# Nanobody substitutions against a bacterial OsmC family protein

The target was a bacterial protein of the OsmC family, possibly represented here by a single domain.

Target sequence: MKVNIKWMGKMLFKSEGDRNRYTLMDTVQEVGGQDSSLTPKEMILSGLGGCTGMDTISILKKMKNIPEKFEIEVKAETEEEFPKEFKSFKIIYKFWGKDLDKKKVEKAVNLSQDKYCGVSETLKKGAELNYEIIINDE

Starting nanobody (VHH) sequence: QVQLVESGGGLVQAEGSLRLSCLVSGDDFSKHRYGWYRQAPGKQREFVARINKAGYTRYADSVRGRFTISKDNSKKTLYLQMGSLQPEDTAVYYCRLSSFNDYWGQGTQVTVSS

Folding the sequences together gives this model.
């Protein structure tokens, strides 16, 4: 897999993949950005949440246990001293659905984290990674 | 409860060496990030060294090349090998377990005489 990263001026960067798809990265005004897109560190959080989210939905589809609504929050903390690398990640899976089987939901998330999510496996070599599952009835 | 106990501090002559140890209990030692910090009288606590789960290390510029952080997962112990000690290294040294919460030891005094 490959992406090309192009400087677009100031702190704006464009990331292009092989399938004619792209995203933008910027930073906050305090460090010379325009706050116009996610930061590079936020893109790492987005990649983590997206990877495990896709695993989880794929597994739940095979279990015939698809939620009505599904959201993931990814939080992270960094060291205070440069290079301010990540020290921890927390993934919060949020599910909504009337007839969700709680054990199937938990199994799907655990399978993603224990077996399928390569992004989680890579990141947890350098930082702590925890997760929690919230299942709502409404 | 996580507990961190430093040892190995003391009085040493300039250019001497000391090895600090930090025994960690009540925790899965190999899965955490660790560091050493120090606080001289009247100063703010400052970063000395840190080590991640995979063994990758970072150092403050003031100690780079003189100090070495390491860990032994089987002994649940974090180390700081301090060489070429100077009077400016005089401080209370603390070990830190860094996770979603920070845990600190009580500290061990290092005094470097000229």

The site on the target included strand residues Lys75 to Glu77, Lys87, Ser88 and Lys90, and a loop carrying Glu79, Glu81 and Glu85. It also took in a helix end, Lys124 to Gly126, followed by Ala127 and Glu128.

All complexes were computer models, and the binding outcomes were predicted from them rather than measured. Each candidate was made by substitution in the reference, the best nanobody up to that point. Numbering is sequential along each chain and follows no antibody scheme.

## Ala54→Tyr

Ala54, in the binder's CDR2, had no assignable contacts because the starting nanobody could not be placed reliably on the target. With tyrosine there, the candidate was predicted to bind worse. Its placement was also uncertain, leaving the result unexplained.

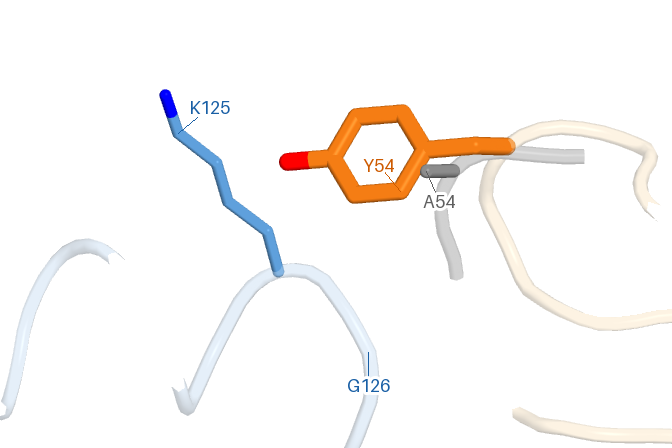
Ala54→Tyr, with the old side chain in gray, the new one in orange, and target Lys125 and Gly126 in blue. The close-ups each come from a single predicted structure, whose polar contacts are dashed; the text goes by what most predictions agree on, which may be fewer bonds.

## Ser98→Asn

Asparagine replaced Ser98 in CDR3, whose partners were likewise unknown. Predicted binding was worse, and no dependable complex emerged to show why.

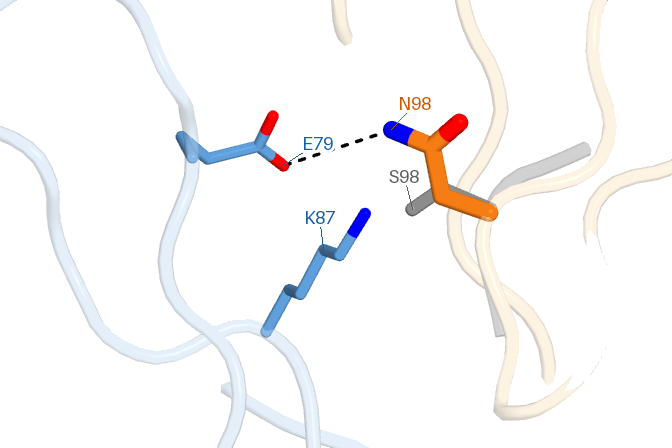
Ser98→Asn with target Glu79 and Lys87.

## Phe100→Tyr and Asp102→Ala

This candidate added a hydroxyl and removed a negative charge at two CDR3 positions with undefined contacts. It was predicted to bind worse. The binding mode stayed unresolved, and the two effects could not be separated.

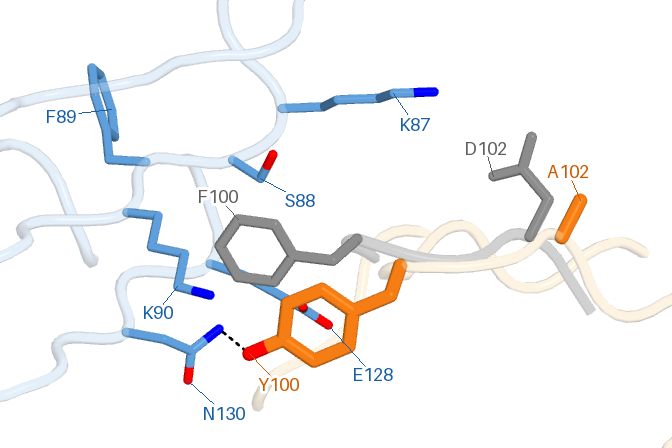
Phe100→Tyr and Asp102→Ala with target Lys87, Ser88, Lys90 and Glu128.

## Ser98→Asp and Asp102→Glu

CDR3 gained one acidic side chain and had another lengthened, again at positions without known partners. The pair was predicted to bind worse than the reference, in a model too uncertain to interpret.

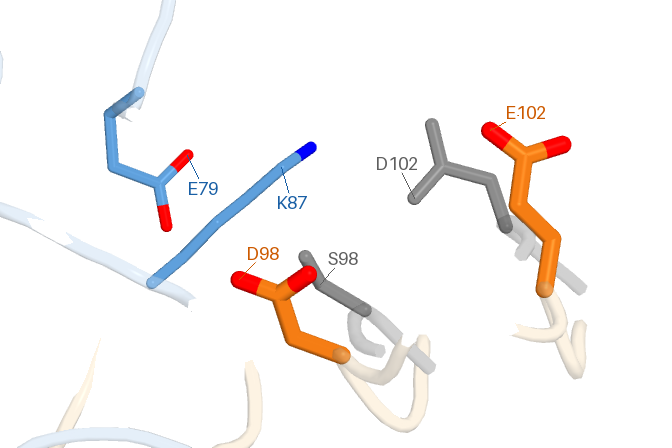
Ser98→Asp and Asp102→Glu beside target Glu79 and Lys87.

## Lys53→Gln

Neutral glutamine replaced Lys53 in CDR2, which had no established contacts. The candidate was predicted to bind far better and became the reference.

The nanobody now had a defined placement. Gln53 lay against target Lys125, Gly126 and Ala127 and hydrogen-bonded to the Ala127 backbone. Removing a positive charge near target Lys124 and Lys125 probably eased repulsion, while the amide suited the exposed backbone at the helix end.

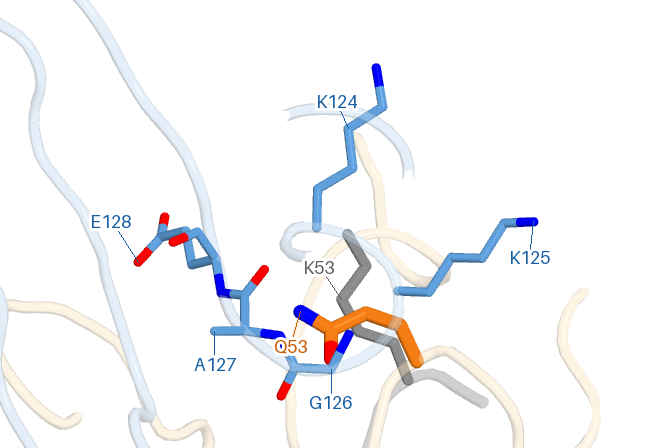
Lys53→Gln with target residues Lys124 to Glu128.

## Arg33→Gln

In CDR1, Arg33 formed salt bridges with target Glu79 and Glu85, rested against Glu85 and Lys87, and hydrogen-bonded to the Gly126 backbone. With glutamine instead, predicted binding was far worse. The nanobody lost its defined placement, suggesting that the long, charged arginine had tied the acidic loop and the helix end into one interface.

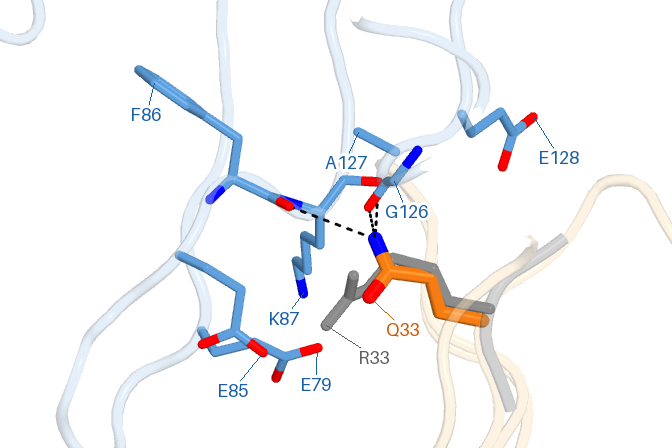
Arg33→Gln among target Glu79, Glu85, Lys87 and Gly126.

## Arg50→Gly

Arg50 in CDR2 touched target Glu79 and paired with the charges of Glu81 and Glu85. The glycine candidate was predicted to bind worse.

Gly50 made no lasting contact. Binder Arg58 gained a salt bridge to target Glu85, and binder His32 replaced Ser99 in hydrogen bonding to target Glu128. These shifts apparently did not make up for losing a polar side chain facing the acidic loop.

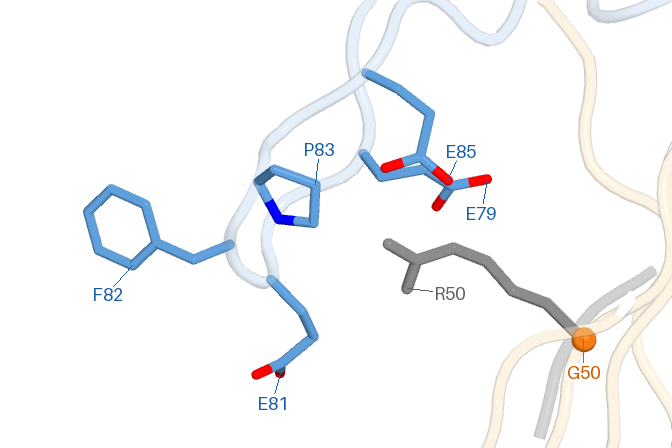
Arg50→Gly with target Glu79, Glu81 and Glu85.

## Asn52→Asp

Asn52 in CDR2 sat against target Gly126. With aspartate, the candidate was predicted to bind about as well, and the reference was kept. The similarly shaped Asp52 made the same contact, so fit may have mattered more than charge here.

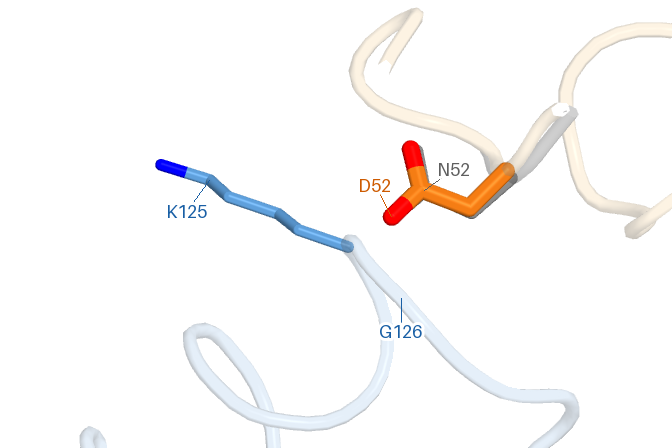
Asn52→Asp beside target Lys125 and Gly126.

## Gln53→Val and Ser99→Asn

Binder Gln53 contacted target Lys125 through Ala127, while Ser99 in CDR3 hydrogen-bonded to target Glu128 and, through its own backbone, to Lys87. Replacing both gave a candidate predicted to bind worse.

Val53 touched target Lys124, Lys125 and Ala127 and made a backbone hydrogen bond with Lys125, but lacked the bond to Ala127. Asn99 kept the bond to target Glu128, joined by binder His32, and lost the one to Lys87. Either loss could have contributed.

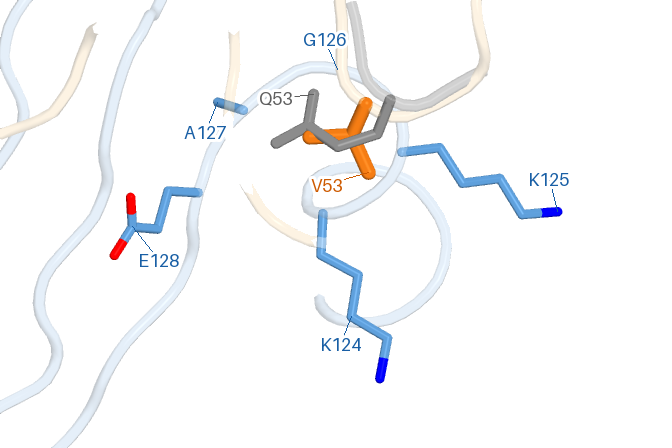
Gln53→Val with target Lys124, Lys125 and Ala127.

## Lys31→Gly and Ser98→Leu

Lys31 in CDR1 had no consistent partner, whereas binder Ser98 hydrogen-bonded to target Glu79. Together, the substitutions made predicted binding far worse, and no reliable placement remained. Leucine may have crowded a polar spot, or glycine may have loosened CDR1.

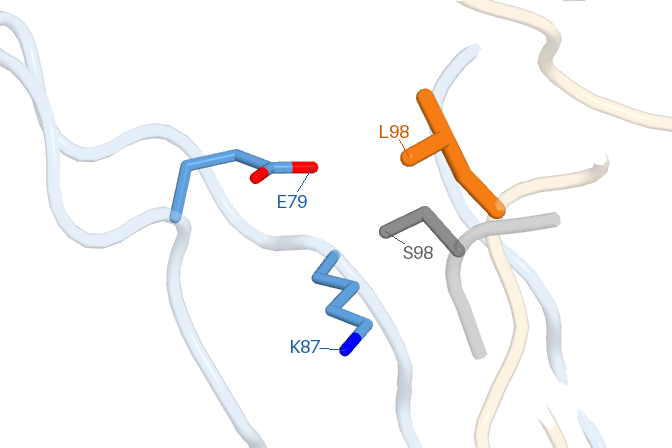
Ser98→Leu near target Glu79 and Lys87.

## Phe100→Trp

Binder Phe100 lay on target Glu77, Ser88 and Lys90. The tryptophan candidate was predicted to bind better, and this substitution was carried forward alongside Gln53.

Trp100 kept those contacts, reached target Lys75 and Ala76, and hydrogen-bonded through its backbone to Glu128. The larger ring system probably helped by covering more of the strand surface.

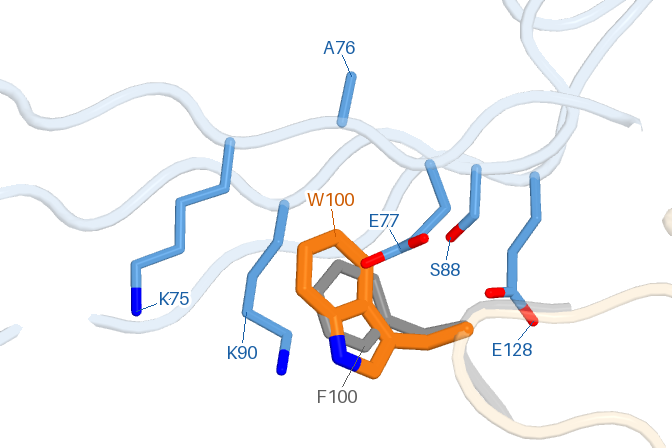
Phe100→Trp with target Lys75, Ala76, Glu77, Ser88, Lys90 and Glu128.

## Ser99→Gly

Binder Ser99 made hydrogen bonds to target Lys87 and Glu128. Removing its side chain left predicted binding essentially unchanged, and serine was retained. Gly99 only grazed target Lys87, Ser88 and Glu128, which suggested that the serine's bonds added little net benefit.

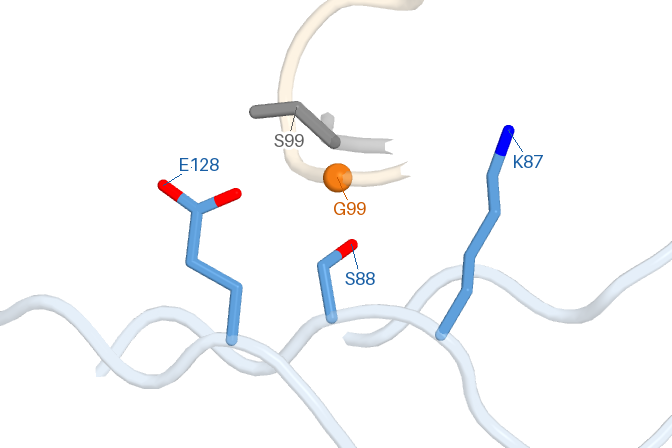
Ser99→Gly beside target Lys87, Ser88 and Glu128.

## Arg50→Phe

In this reference, binder Arg50 touched target Glu79, formed salt bridges with Glu81 and Glu85, and bonded to the Glu81 backbone. With phenylalanine, the nanobody was predicted to bind worse.

Phe50 merely brushed target Glu85. Binder Tyr37 lost its hydrogen bond to target Glu81, and binder Arg58 left Pro83 while gaining a salt bridge to Glu85. A nonpolar ring was probably a poor partner for these carboxylates.

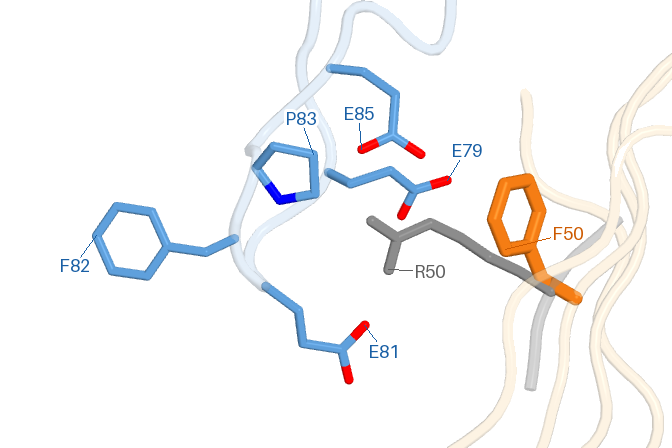
Arg50→Phe with target Glu79, Glu81, Pro83 and Glu85.

## Arg50→Asn and Arg96→Lys

Binder Arg50 engaged the acidic loop as before, and Arg96 in CDR3 formed a salt bridge with target Glu79 while close to the like charge of Lys87. The double substitution was predicted to bind better and became the reference.

Asn50 hydrogen-bonded to target Glu85, and Lys96 kept both the salt bridge and the like-charge neighbor. Binder Arg58 gained a salt bridge to target Glu81, binder His32 settled against Glu128, and binder Arg33 bonded to the Phe86 backbone, although Arg33 and Ala54 lost some packing. A compact polar residue at position 50 may have let nearby arginines rearrange, but neither substitution was tested alone.

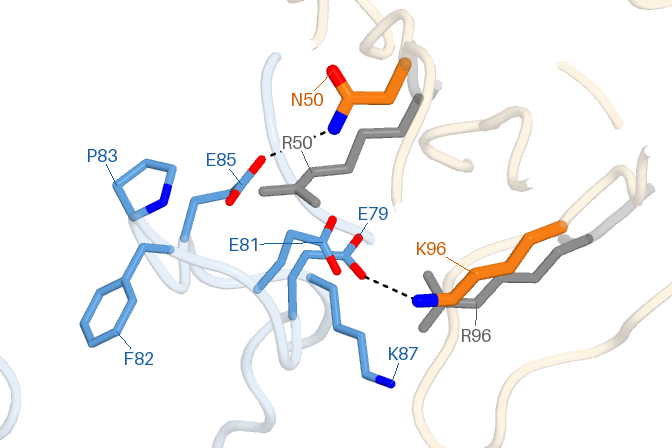
Arg50→Asn and Arg96→Lys with target Glu79, Glu81, Glu85 and Lys87.

## Gln53→Glu and Ser99→Thr

Binder Gln53 lay along the helix end, bonding to the backbones of target Lys125 and Ala127, while Ser99 bonded to target Glu128. This candidate was predicted to bind far worse.

Thr99 kept its bond, but Glu53 retained only packing against target Lys125. The binder's His32 packing and its Arg33 bond to target Phe86 also disappeared. Glutamate's side chain cannot donate a hydrogen bond as glutamine's can, a plausible cause, though threonine may have contributed.

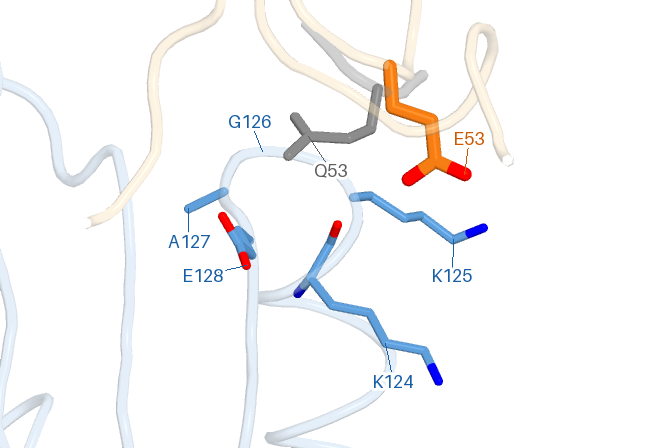
Gln53→Glu with target Lys125, Gly126 and Ala127.

## Ser98→Asp and Ser99→Arg

Binder Ser98 bonded to target Glu79 and touched Lys87, and its neighbor Ser99 bonded to target Glu128. Charged residues at both positions made predicted binding far worse. The complex could no longer be modeled reliably. Aspartate may have repelled Glu79, or arginine may have been too bulky.

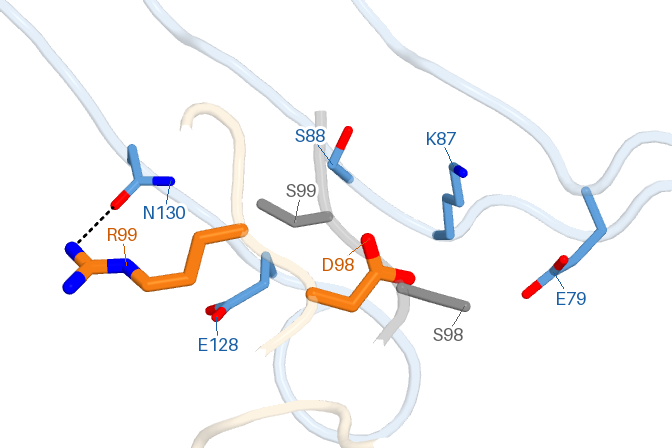
Ser98→Asp and Ser99→Arg with target Glu79, Lys87 and Glu128.

## Gln53→Lys

The original lysine replaced binder Gln53, which contacted target Lys125 through Ala127. The reversion was predicted to bind worse. Lys53 only skimmed target Lys124 and Lys125, without glutamine's hydrogen bonds, and binder His32 and Arg33 again lost their respective contacts with Glu128 and Phe86. This supported a preference for a neutral amide here.

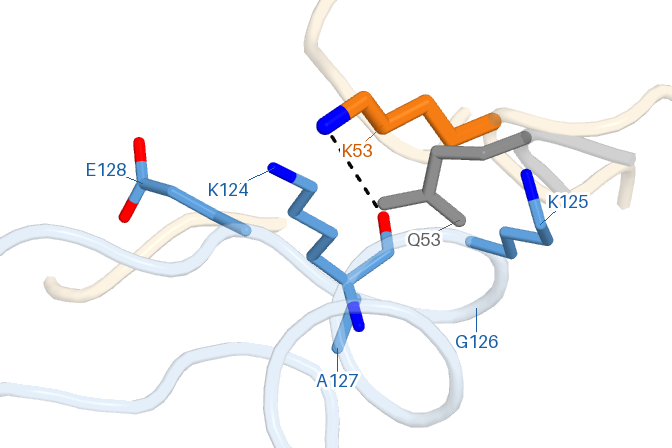
Gln53→Lys beside target Lys124, Lys125 and Ala127.

## Trp100→Lys

Binder Trp100 covered target Lys75 to Glu77, Ser88 and Lys90, with a backbone bond to Glu128. Lysine gave worse predicted binding. It made only glancing contact with target Glu77, Lys87, Ser88 and Glu128, so a flexible charged chain apparently could not replace a broad ring, even with glutamates nearby.

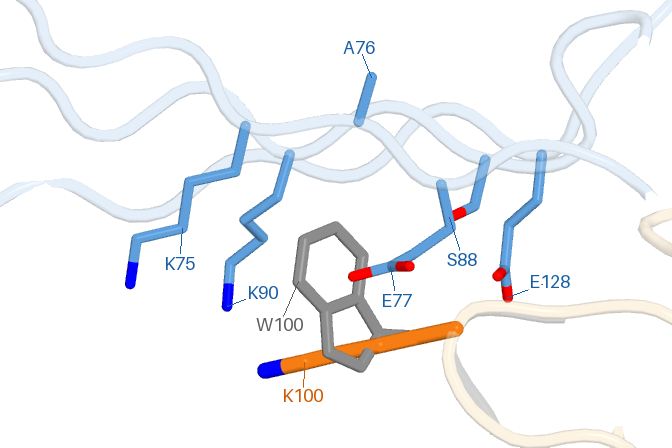
Trp100→Lys with target Lys75, Glu77, Ser88, Lys90 and Glu128.

## The resulting design and what the predictions favored

The best design carried Arg50→Asn, Lys53→Gln, Arg96→Lys and Phe100→Trp. It was predicted to bind far better than the starting nanobody, with moderate confidence in the modeled interface.

Final sequence: QVQLVESGGGLVQAEGSLRLSCLVSGDDFSKHRYGWYRQAPGKQREFVANINQAGYTRYADSVRGRFTISKDNSKKTLYLQMGSLQPEDTAVYYCKLSSWNDYWGQGTQVTVSS

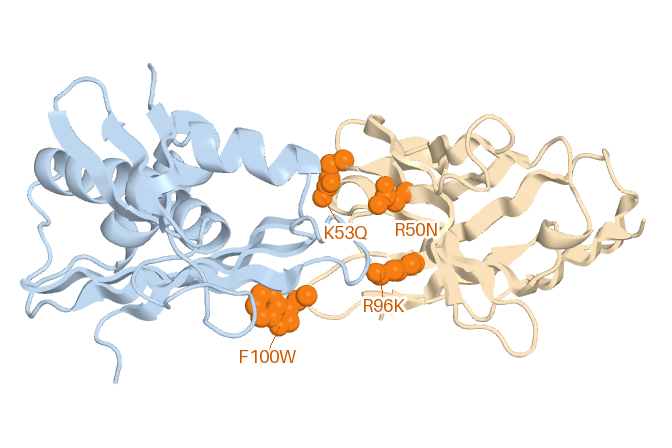
The final complex, with the target in pale blue, the binder in pale orange and the substituted side chains as orange spheres.

The predictions favored three anchors on the binder: a neutral glutamine at 53 to bond with backbone at the target's helix end, a broad tryptophan at 100 to cover the strands, and Arg33 to bridge the acidic loop and the helix end. The loop's glutamates were also met by binder Tyr37, Asn50, Arg58, Lys96 and Ser98, a mix of hydrogen-bond donors and positive charges, while binder Asp102 paired with target Lys87.

The models disfavored shortening Arg33 to glutamine, glycine or phenylalanine at 50, and lysine at 53 or 100. Every candidate that replaced Gln53 or the small, polar Ser98 fared worse, although most carried a second substitution. Aspartate at 52 and glycine at 99 were tolerated, with no predicted gain.